The chemical problem at this site was to cover a greasy, mostly helical surface while also accommodating the negatively charged glutamates around it. The target was a bacterial heme-binding protein, and the binder was a nanobody, numbered here sequentially rather than by an antibody scheme. Every structure and outcome was a computer prediction, with nothing measured at the bench.

The target sequence: MLDYKTLGLEEAQRVIDAVIAYAREIDHPGIAVCVVDKGGEIIALARMDGKAARFTRAAHRKAYTGAIFERDTKGVIKFWDGQAKQGHRGPTDWNDTMITTLPGGYVVCHGKDVVGGVGVAGGNQQFSDEAFAELAIEALGEGFRHRVDWEQGR

The starting nanobody: QVQLVESGGGLVQAGGSLRLSCTASGRTSSIKVVAWFRQAPGKERDRVSAILLKAGLTWYHDSVKGRFTISRDNAKNTVYLQMNSLKPEDTAVYYCAAGTTITTGNINDYDYWGQGTQVTVSS

Here is the predicted structure of the unmutated complex.
Amino acid sequence: MLDYKTLGLEEAQRVIDAVIAYAREIDHPGIAVCVVDKGGEIIALARMDGKAARFTRAAHRKAYTGAIFERDTKGVIKFWDGQAKQGHRGPTDWNDTMITTLPGGYVVCHGKDVVGGVGVAGGNQQFSDEAFAELAIEALGEGFRHRVDWEQGR
Amino acid sequence: QVQLVESGGGLVQAGGSLRLSCTASGRTSSIKVVAWFRQAPGKERDRVSAILLKAGLTWYHDSVKGRFTISRDNAKNTVYLQMNSLKPEDTAVYYCAAGTTITTGNINDYDYWGQGTQVTVSS
Repeated sequence: MLDYKTLGLEEAQRVIDAVIAYAREIDHPGIAVCVVDKGGEIIALARMDGKAARFTRAAHRKAYTGAIFERDTKGVIKFWDGQAKQGHRGPTDWNDTMITTLPGGYVVCHGKDVVGGVGVAGGNQQFSDEAFAELAIEALGEGFRHRVDWEQGR
Repeated sequence: QVQLVESGGGLVQAGGSLRLSCTASGRTSSIKVVAWFRQAPGKERDRVSAILLKAGLTWYHDSVKGRFTISRDNAKNTVYLQMNSLKPEDTAVYYCAAGTTITTGNINDYDYWGQGTQVTVSS
């Protein structure tokens, strides 16, 4: 048996509330935000009214990828490049349709522990998905961080 | 334990421009948000603009949207307010404020305040 830490509903709700409130305050056209646990399962998800339904799934896929790869979605590109240089076949061998390398998915770490992920979709050039994901990490508070590169045992 | 110093105020004709600066010193790593407030004579202090230092997300009061631009230089611990197309009603003392928590606009959530800089816009 193994014990592990994961995000809970209180943390997930704090993220959702902070991100949506700020998007409204700056009069953003709309975003979707998703928080997943350590296993990549949804704890909470919100999509602002008027935002197309596809952004819900995009936010989930970004959060899922961050949690499962234990790094931000843009770091998954670096991982793929390294695998290809070693002669490994690409992502078609994995056949996991939840994986995405689009920016806006952050792993959520607390100290050395990976505890879940957050994903944001529907940003624009002025207010990117990663800017909102950064706000999500800050809303979690002290000791929470994200990372682009994988860290073993850290 | 954080000190804020404003600069860049002054007298300008209507339609002119000014750039305000707010430089932070001390334990600046705890700061998450910086805002500009202004107070005209006999009025309450109102938030004009704000920026989340790490995320870079900005906010503007409706009365200044399209005319004012907030920006940051985190390496210099400095936040700027570029004020264009100034109007006489923009005349006020402008204050820099900093908060250690993410906040959407409550003045009481800002922990540190500068001394203020006067902006006067002549008609």

At the outset, the binder's CDR2 loop made most of the contacts. Its Leu57 lay against the target's Tyr22, Phe127, Ala131, Phe132 and Leu135, with Leu52, Ala55 and Trp59 packing nearby. The binder's Lys54 formed a salt bridge with the target's Glu134, and framework Arg47 formed another with Glu25. Each round changed the parent sequence, meaning the best design so far.

## Round 1: position 54

Relative to the parent sequence, p.Lys54Arg did not appreciably alter the predicted association. Like lysine, arginine packed against the target's Glu134 and Glu138 and paired with Glu134, so either long, positive side chain seemed to serve. The binder's Trp59 lost a hydrogen bond to the target's Glu25 backbone. Lysine stayed.

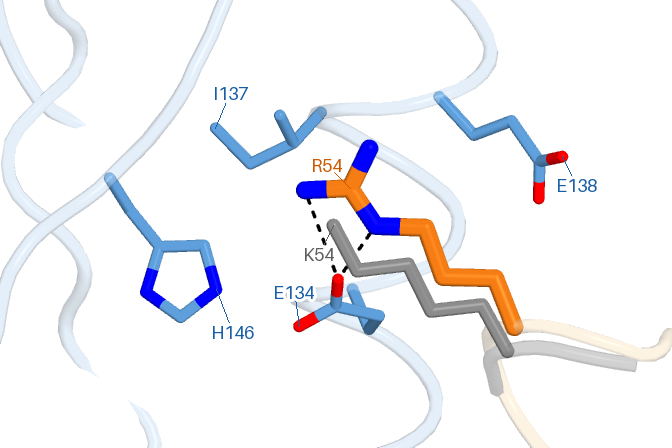
The p.Lys54Arg change beside Glu134 and Glu138, with the old side chain gray, the new one orange and target residues blue. Only one of the repeated predictions is pictured each time, with dashes for its possible hydrogen bonds; only those that persist from model to model count as bonds in the text.

## Round 2: positions 52 and 58

The variant with p.Leu52Phe and p.Thr58Ala, both in CDR2, was severely impaired in predicted binding. Leu52 had rested on the target's Tyr22 and Leu135, while Thr58 only grazed the surface. No reliable complex emerged to show which change was responsible, and both were dropped.

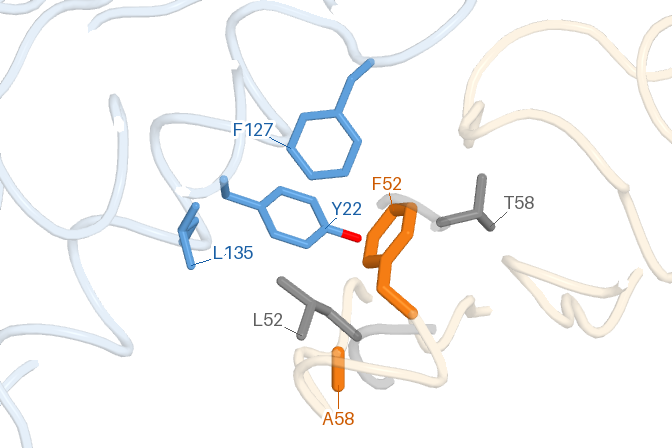
The p.Leu52Phe and p.Thr58Ala changes with target Tyr22, Phe127 and Leu135.

## Round 3: position 57

Bearing p.Leu57Phe, the binder was expected to bind far less strongly. Leucine had nestled into the target's hydrophobic patch, its backbone hydrogen-bonded to Tyr22, whereas the variant could not be placed with confidence. Phenylalanine is also hydrophobic, so its larger, rigid ring was the likely difficulty.

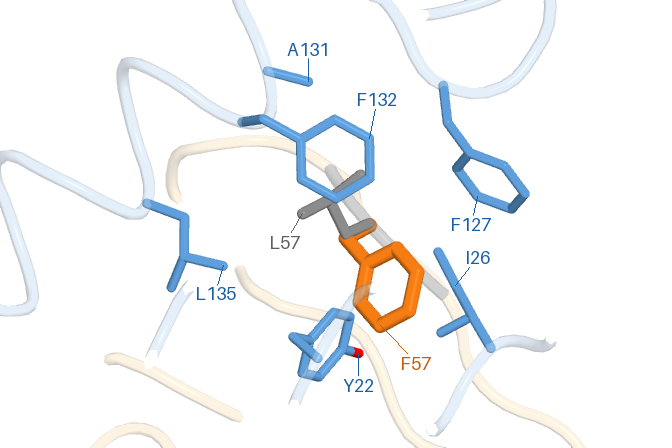
The p.Leu57Phe variant laid onto the earlier pose, among target Tyr22, Phe127, Phe132 and Leu135.

## Round 4: positions 57 and 102

Carrying p.Leu57Phe and p.Ile102Val, the binder formed a much weaker modelled interaction than the parent sequence. Ile102, in CDR3, had packed against the target's Leu135 and Glu138. The pose was again uncertain, and since Phe57 alone had been so damaging, this said little about valine.

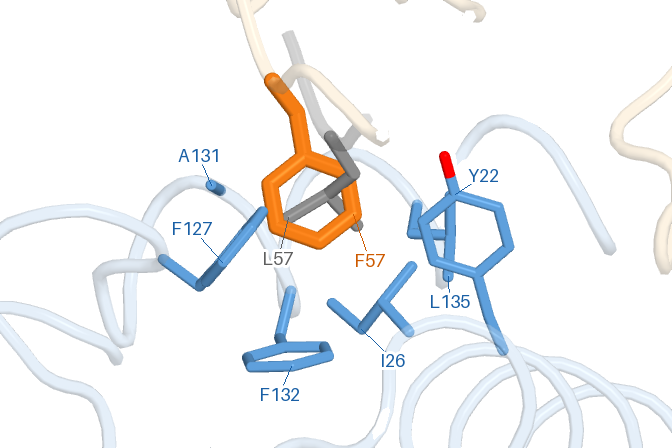
The p.Leu57Phe change with target Tyr22, Phe127, Phe132 and Leu135.

## Round 5: position 105

The computed affinity conferred by p.Gly105Arg exceeded that of the parent sequence. Glycine in CDR3 had scarcely reached the target's Glu25, whereas arginine packed against it. Added contact and a positive charge near the carboxylate probably helped, although no salt bridge appeared in this model. This variant became the parent sequence.

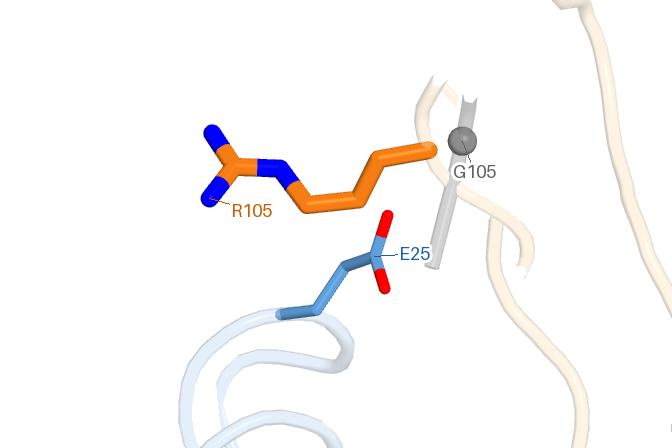
The p.Gly105Arg change beside target Glu25.

## Round 6: positions 55 and 59

According to the structural model, p.Ala55Ser with p.Trp59Gln decreased binding. Serine kept alanine's contact with the target's Glu134 and added Ala131. Tryptophan had lain against Glu25 and Ile26; glutamine touched Tyr22 and Ile26 and hydrogen-bonded to Glu25. These contacts may not have repaid the loss of a broad aromatic surface, but neither change was tested alone. Both were discarded.

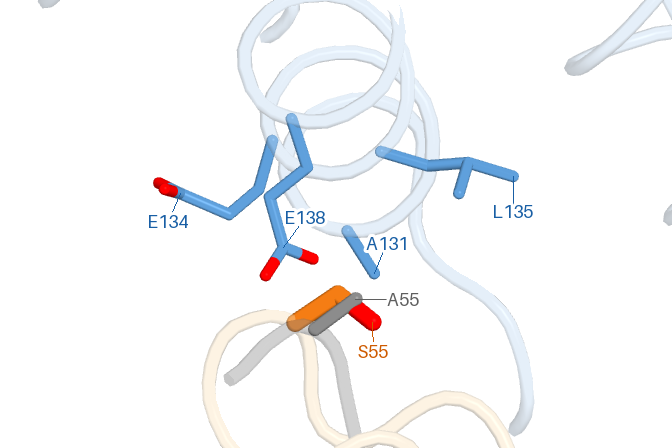
The p.Ala55Ser change with target Ala131, Glu134 and Leu135.

## Round 7: positions 52 and 54

Together, p.Leu52Val and p.Lys54Tyr greatly weakened the predicted association, leaving no trustworthy pose. Valine shortened the side chain facing the target's Tyr22 and Leu135, and tyrosine removed the charge that paired with Glu134. Either could have mattered, and neither was kept.

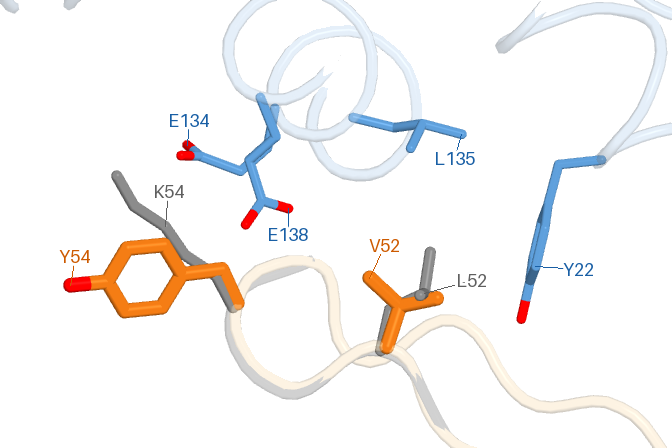
The p.Leu52Val and p.Lys54Tyr variant laid onto the earlier pose, with target Tyr22, Glu134, Leu135 and Glu138.

## Round 8: positions 58 and 105

With p.Thr58Ser and p.Arg105His, predicted binding was essentially unchanged. Serine, like threonine, only brushed the target. Histidine retained arginine's packing on the target's Glu25 and added a hydrogen bond, while the binder's Leu57 lost its backbone bond to Tyr22. Gain and loss may have cancelled, and the parent sequence stood.

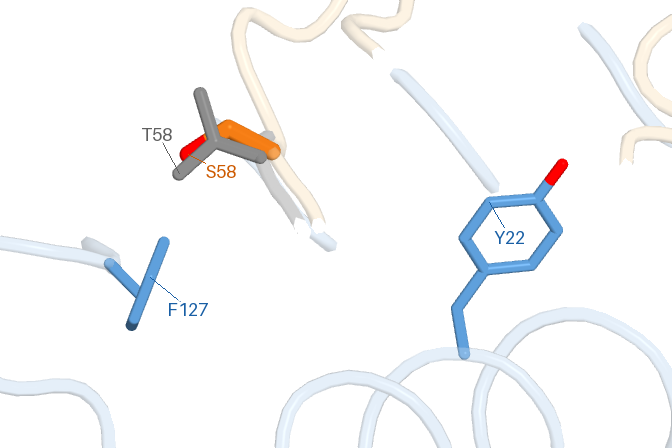
The p.Thr58Ser change near target Tyr22 and Phe127.

## Round 9: position 107

Bearing p.Ile107Pro, the binder was predicted to bind less strongly. Neither residue made steady contact with the target, but the binder's Thr104 lost its hydrogen bond to the target's Glu25. Proline restricts the backbone and may have reshaped CDR3. Isoleucine stayed.

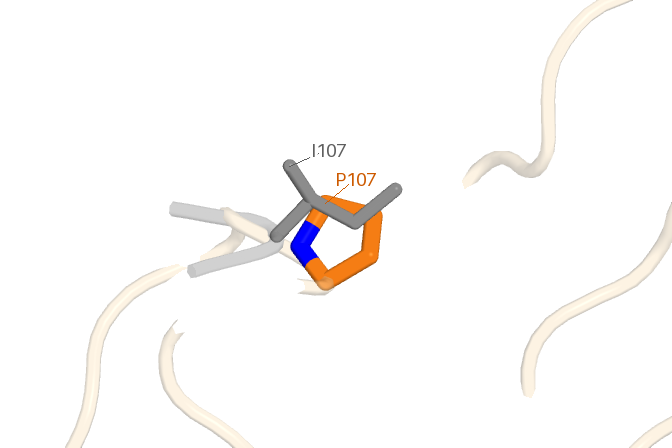
The p.Ile107Pro change, with no target residue close enough to draw.

## Round 10: positions 57 and 104

With p.Leu57His and p.Thr104Asp, the modelled interaction was far weaker than that of the parent sequence, and no dependable pose was found. Histidine put a polar ring where leucine had met the hydrophobic patch. Aspartate put a negative charge where threonine had hydrogen-bonded to the target's Glu25. Both were plausible liabilities, and both were dropped.

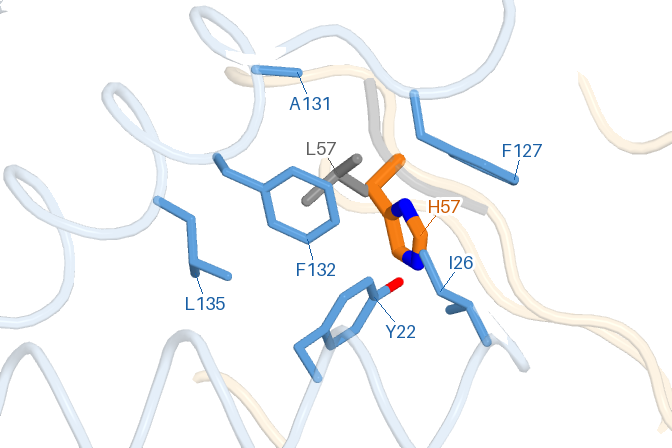
The p.Leu57His variant laid onto the earlier pose, among target Tyr22, Phe127, Phe132 and Leu135.

## Round 11: positions 55 and 57

The expected affinity with p.Ala55Phe and p.Leu57Ile trailed far behind that of the parent sequence. Phenylalanine added bulk where alanine had sat against the target's Glu134, and isoleucine moved leucine's branch closer to the backbone. Either might have spoiled the fit, but no credible pose was available to tell. The pair was set aside.

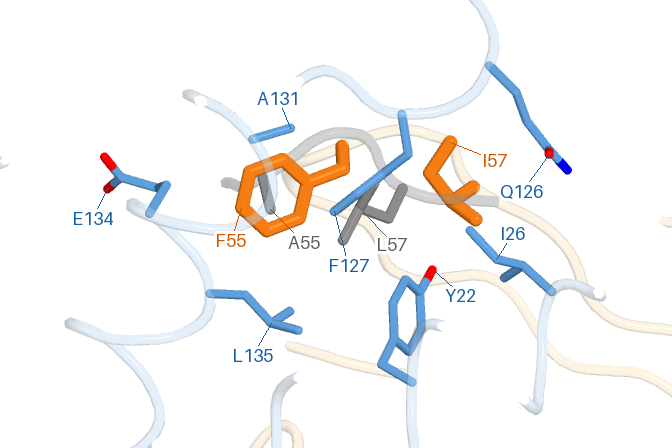
The p.Ala55Phe and p.Leu57Ile changes with target Tyr22, Phe127, Glu134 and Leu135.

## Round 12: positions 52 and 58

In the model, p.Leu52Tyr with p.Thr58Pro increased binding. Tyrosine kept leucine's contacts with the target's Tyr22 and Leu135. Where threonine had hardly touched, proline packed against Phe127 and made a backbone hydrogen bond to Tyr22. That bond disappeared from the binder's Leu57, and Trp59's contact with Ile26 and Thr104's bond to Glu25 also went. Proline may have settled the loop into a better shape, though credit belonged to the pair. Both were carried forward.

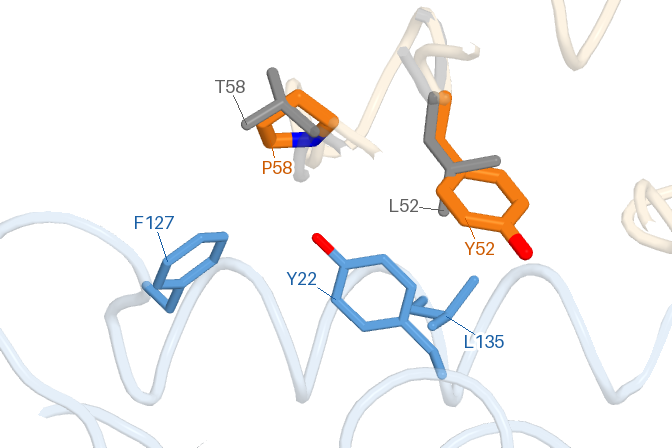
The p.Leu52Tyr and p.Thr58Pro changes with target Tyr22, Phe127 and Leu135.

## Round 13: positions 57 and 105

Relative to the new parent sequence, p.Leu57Gly with p.Arg105Gln sharply weakened the predicted association, and the binder's placement became uncertain. Glycine removed the side chain that covered the hydrophobic patch. Glutamine removed the charge of Arg105, which by now formed a salt bridge with the target's Glu25. Their costs could not be separated, and neither was kept.

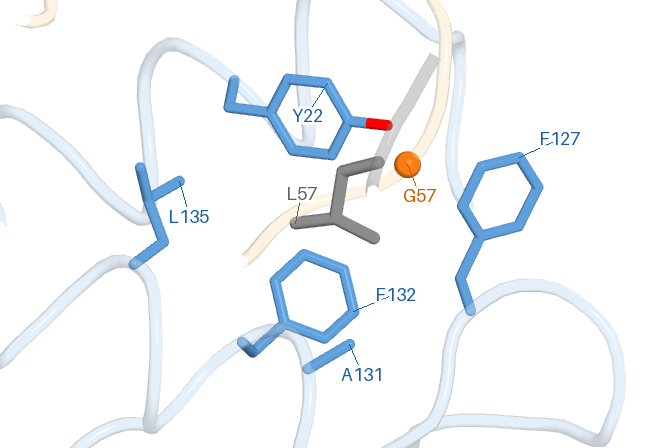
The p.Leu57Gly variant laid onto the earlier pose, among target Tyr22, Phe127, Phe132 and Leu135.

## Round 14: position 52

The p.Tyr52Ile variant was greatly impaired in computed binding. Isoleucine still touched the target's Tyr22 but no longer Leu135, and the binder's Arg105 stopped packing on Glu25. Elsewhere, Lys32 gained a salt bridge to the target's Glu138, and Leu57 and Trp59 recovered their contacts lost in round 12, without rescuing the result. Reaching across to Leu135 seemed to matter, and tyrosine stayed.

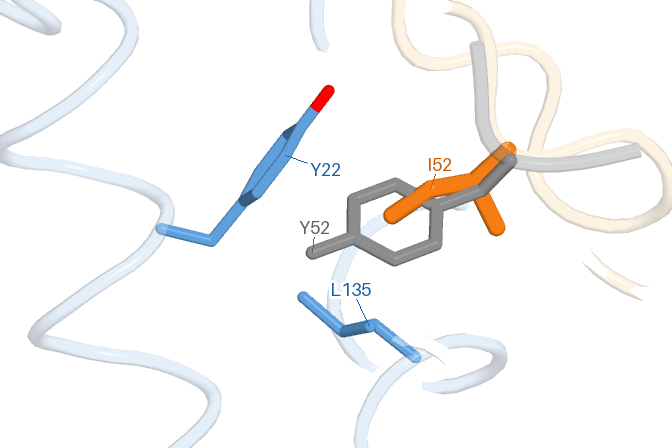
The p.Tyr52Ile change with target Tyr22 and Leu135.

## Round 15: positions 102 and 104

Bearing p.Ile102Val and p.Thr104Ala, the binder was expected to bind more strongly. Valine packed against the target's Leu135, Glu138 and Ala139, just as isoleucine had, while alanine gave up threonine's faint contact with Glu25. The contacts did not explain the gain. The pair entered the parent sequence.

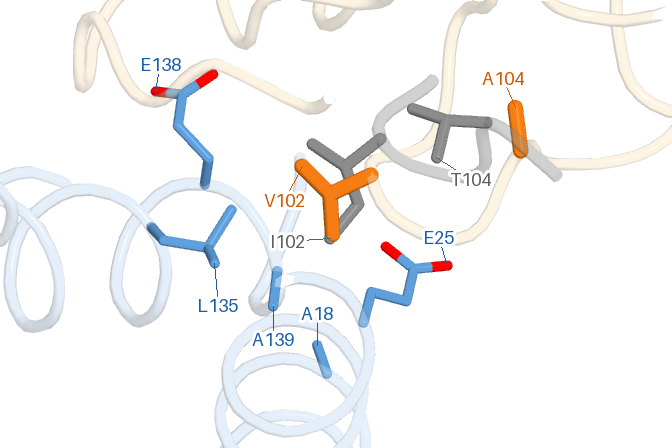
The p.Ile102Val and p.Thr104Ala changes with target Glu25, Leu135, Glu138 and Ala139.

## Round 16: position 105

Carrying p.Arg105Leu, the binder formed a weaker predicted interaction than the parent sequence. Arginine had both packed against the target's Glu25 and formed a salt bridge with it, whereas leucine only skimmed it. A nonpolar side chain seemed a poor partner for this carboxylate, so arginine stayed.

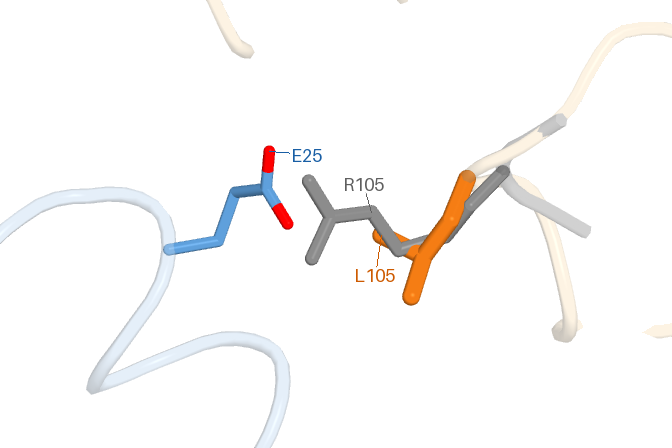
The p.Arg105Leu change beside target Glu25.

## What the predictions favored

The best design came from round 15 and combined p.Leu52Tyr, p.Thr58Pro, p.Ile102Val, p.Thr104Ala and p.Gly105Arg. Its predicted binding was far better than the starting nanobody's, with a confidently modelled interface.

Its sequence: QVQLVESGGGLVQAGGSLRLSCTASGRTSSIKVVAWFRQAPGKERDRVSAIYLKAGLPWYHDSVKGRFTISRDNAKNTVYLQMNSLKPEDTAVYYCAAGTTVTARNINDYDYWGQGTQVTVSS

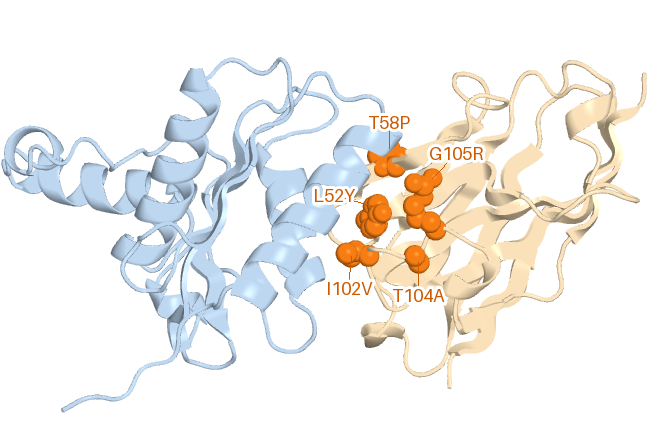
The final complex, with the target pale blue, the binder pale orange and the side chains that differ from the start as orange spheres.

Over the target's hydrophobic patch, the predictions favored leucine at binder position 57. Every variant replacing it fared far worse, although only phenylalanine was tested alone. Beside it, they favored Tyr52, spanning the target's Tyr22 and Leu135, together with Pro58 against Phe127. A modest aliphatic side chain at 102 covered the target's Leu135 and Ala139, and the binder's Ala55 and Trp59 were best left in place.

Around the patch, the predictions favored positive partners for the target's glutamates: the binder's Arg47 and Arg105 for Glu25, Lys54 for Glu134 and Glu138, and Lys32 in CDR1 for Glu138. Arginine served equally at 54, and histidine appeared tolerable at 105 alongside Ser58.

The clearest things to avoid were phenylalanine at 57, isoleucine at 52, leucine at 105 and proline at 107. Overall, the predictions favored closely fitted hydrophobic side chains at the center, ringed by positive charges long enough to reach the glutamates.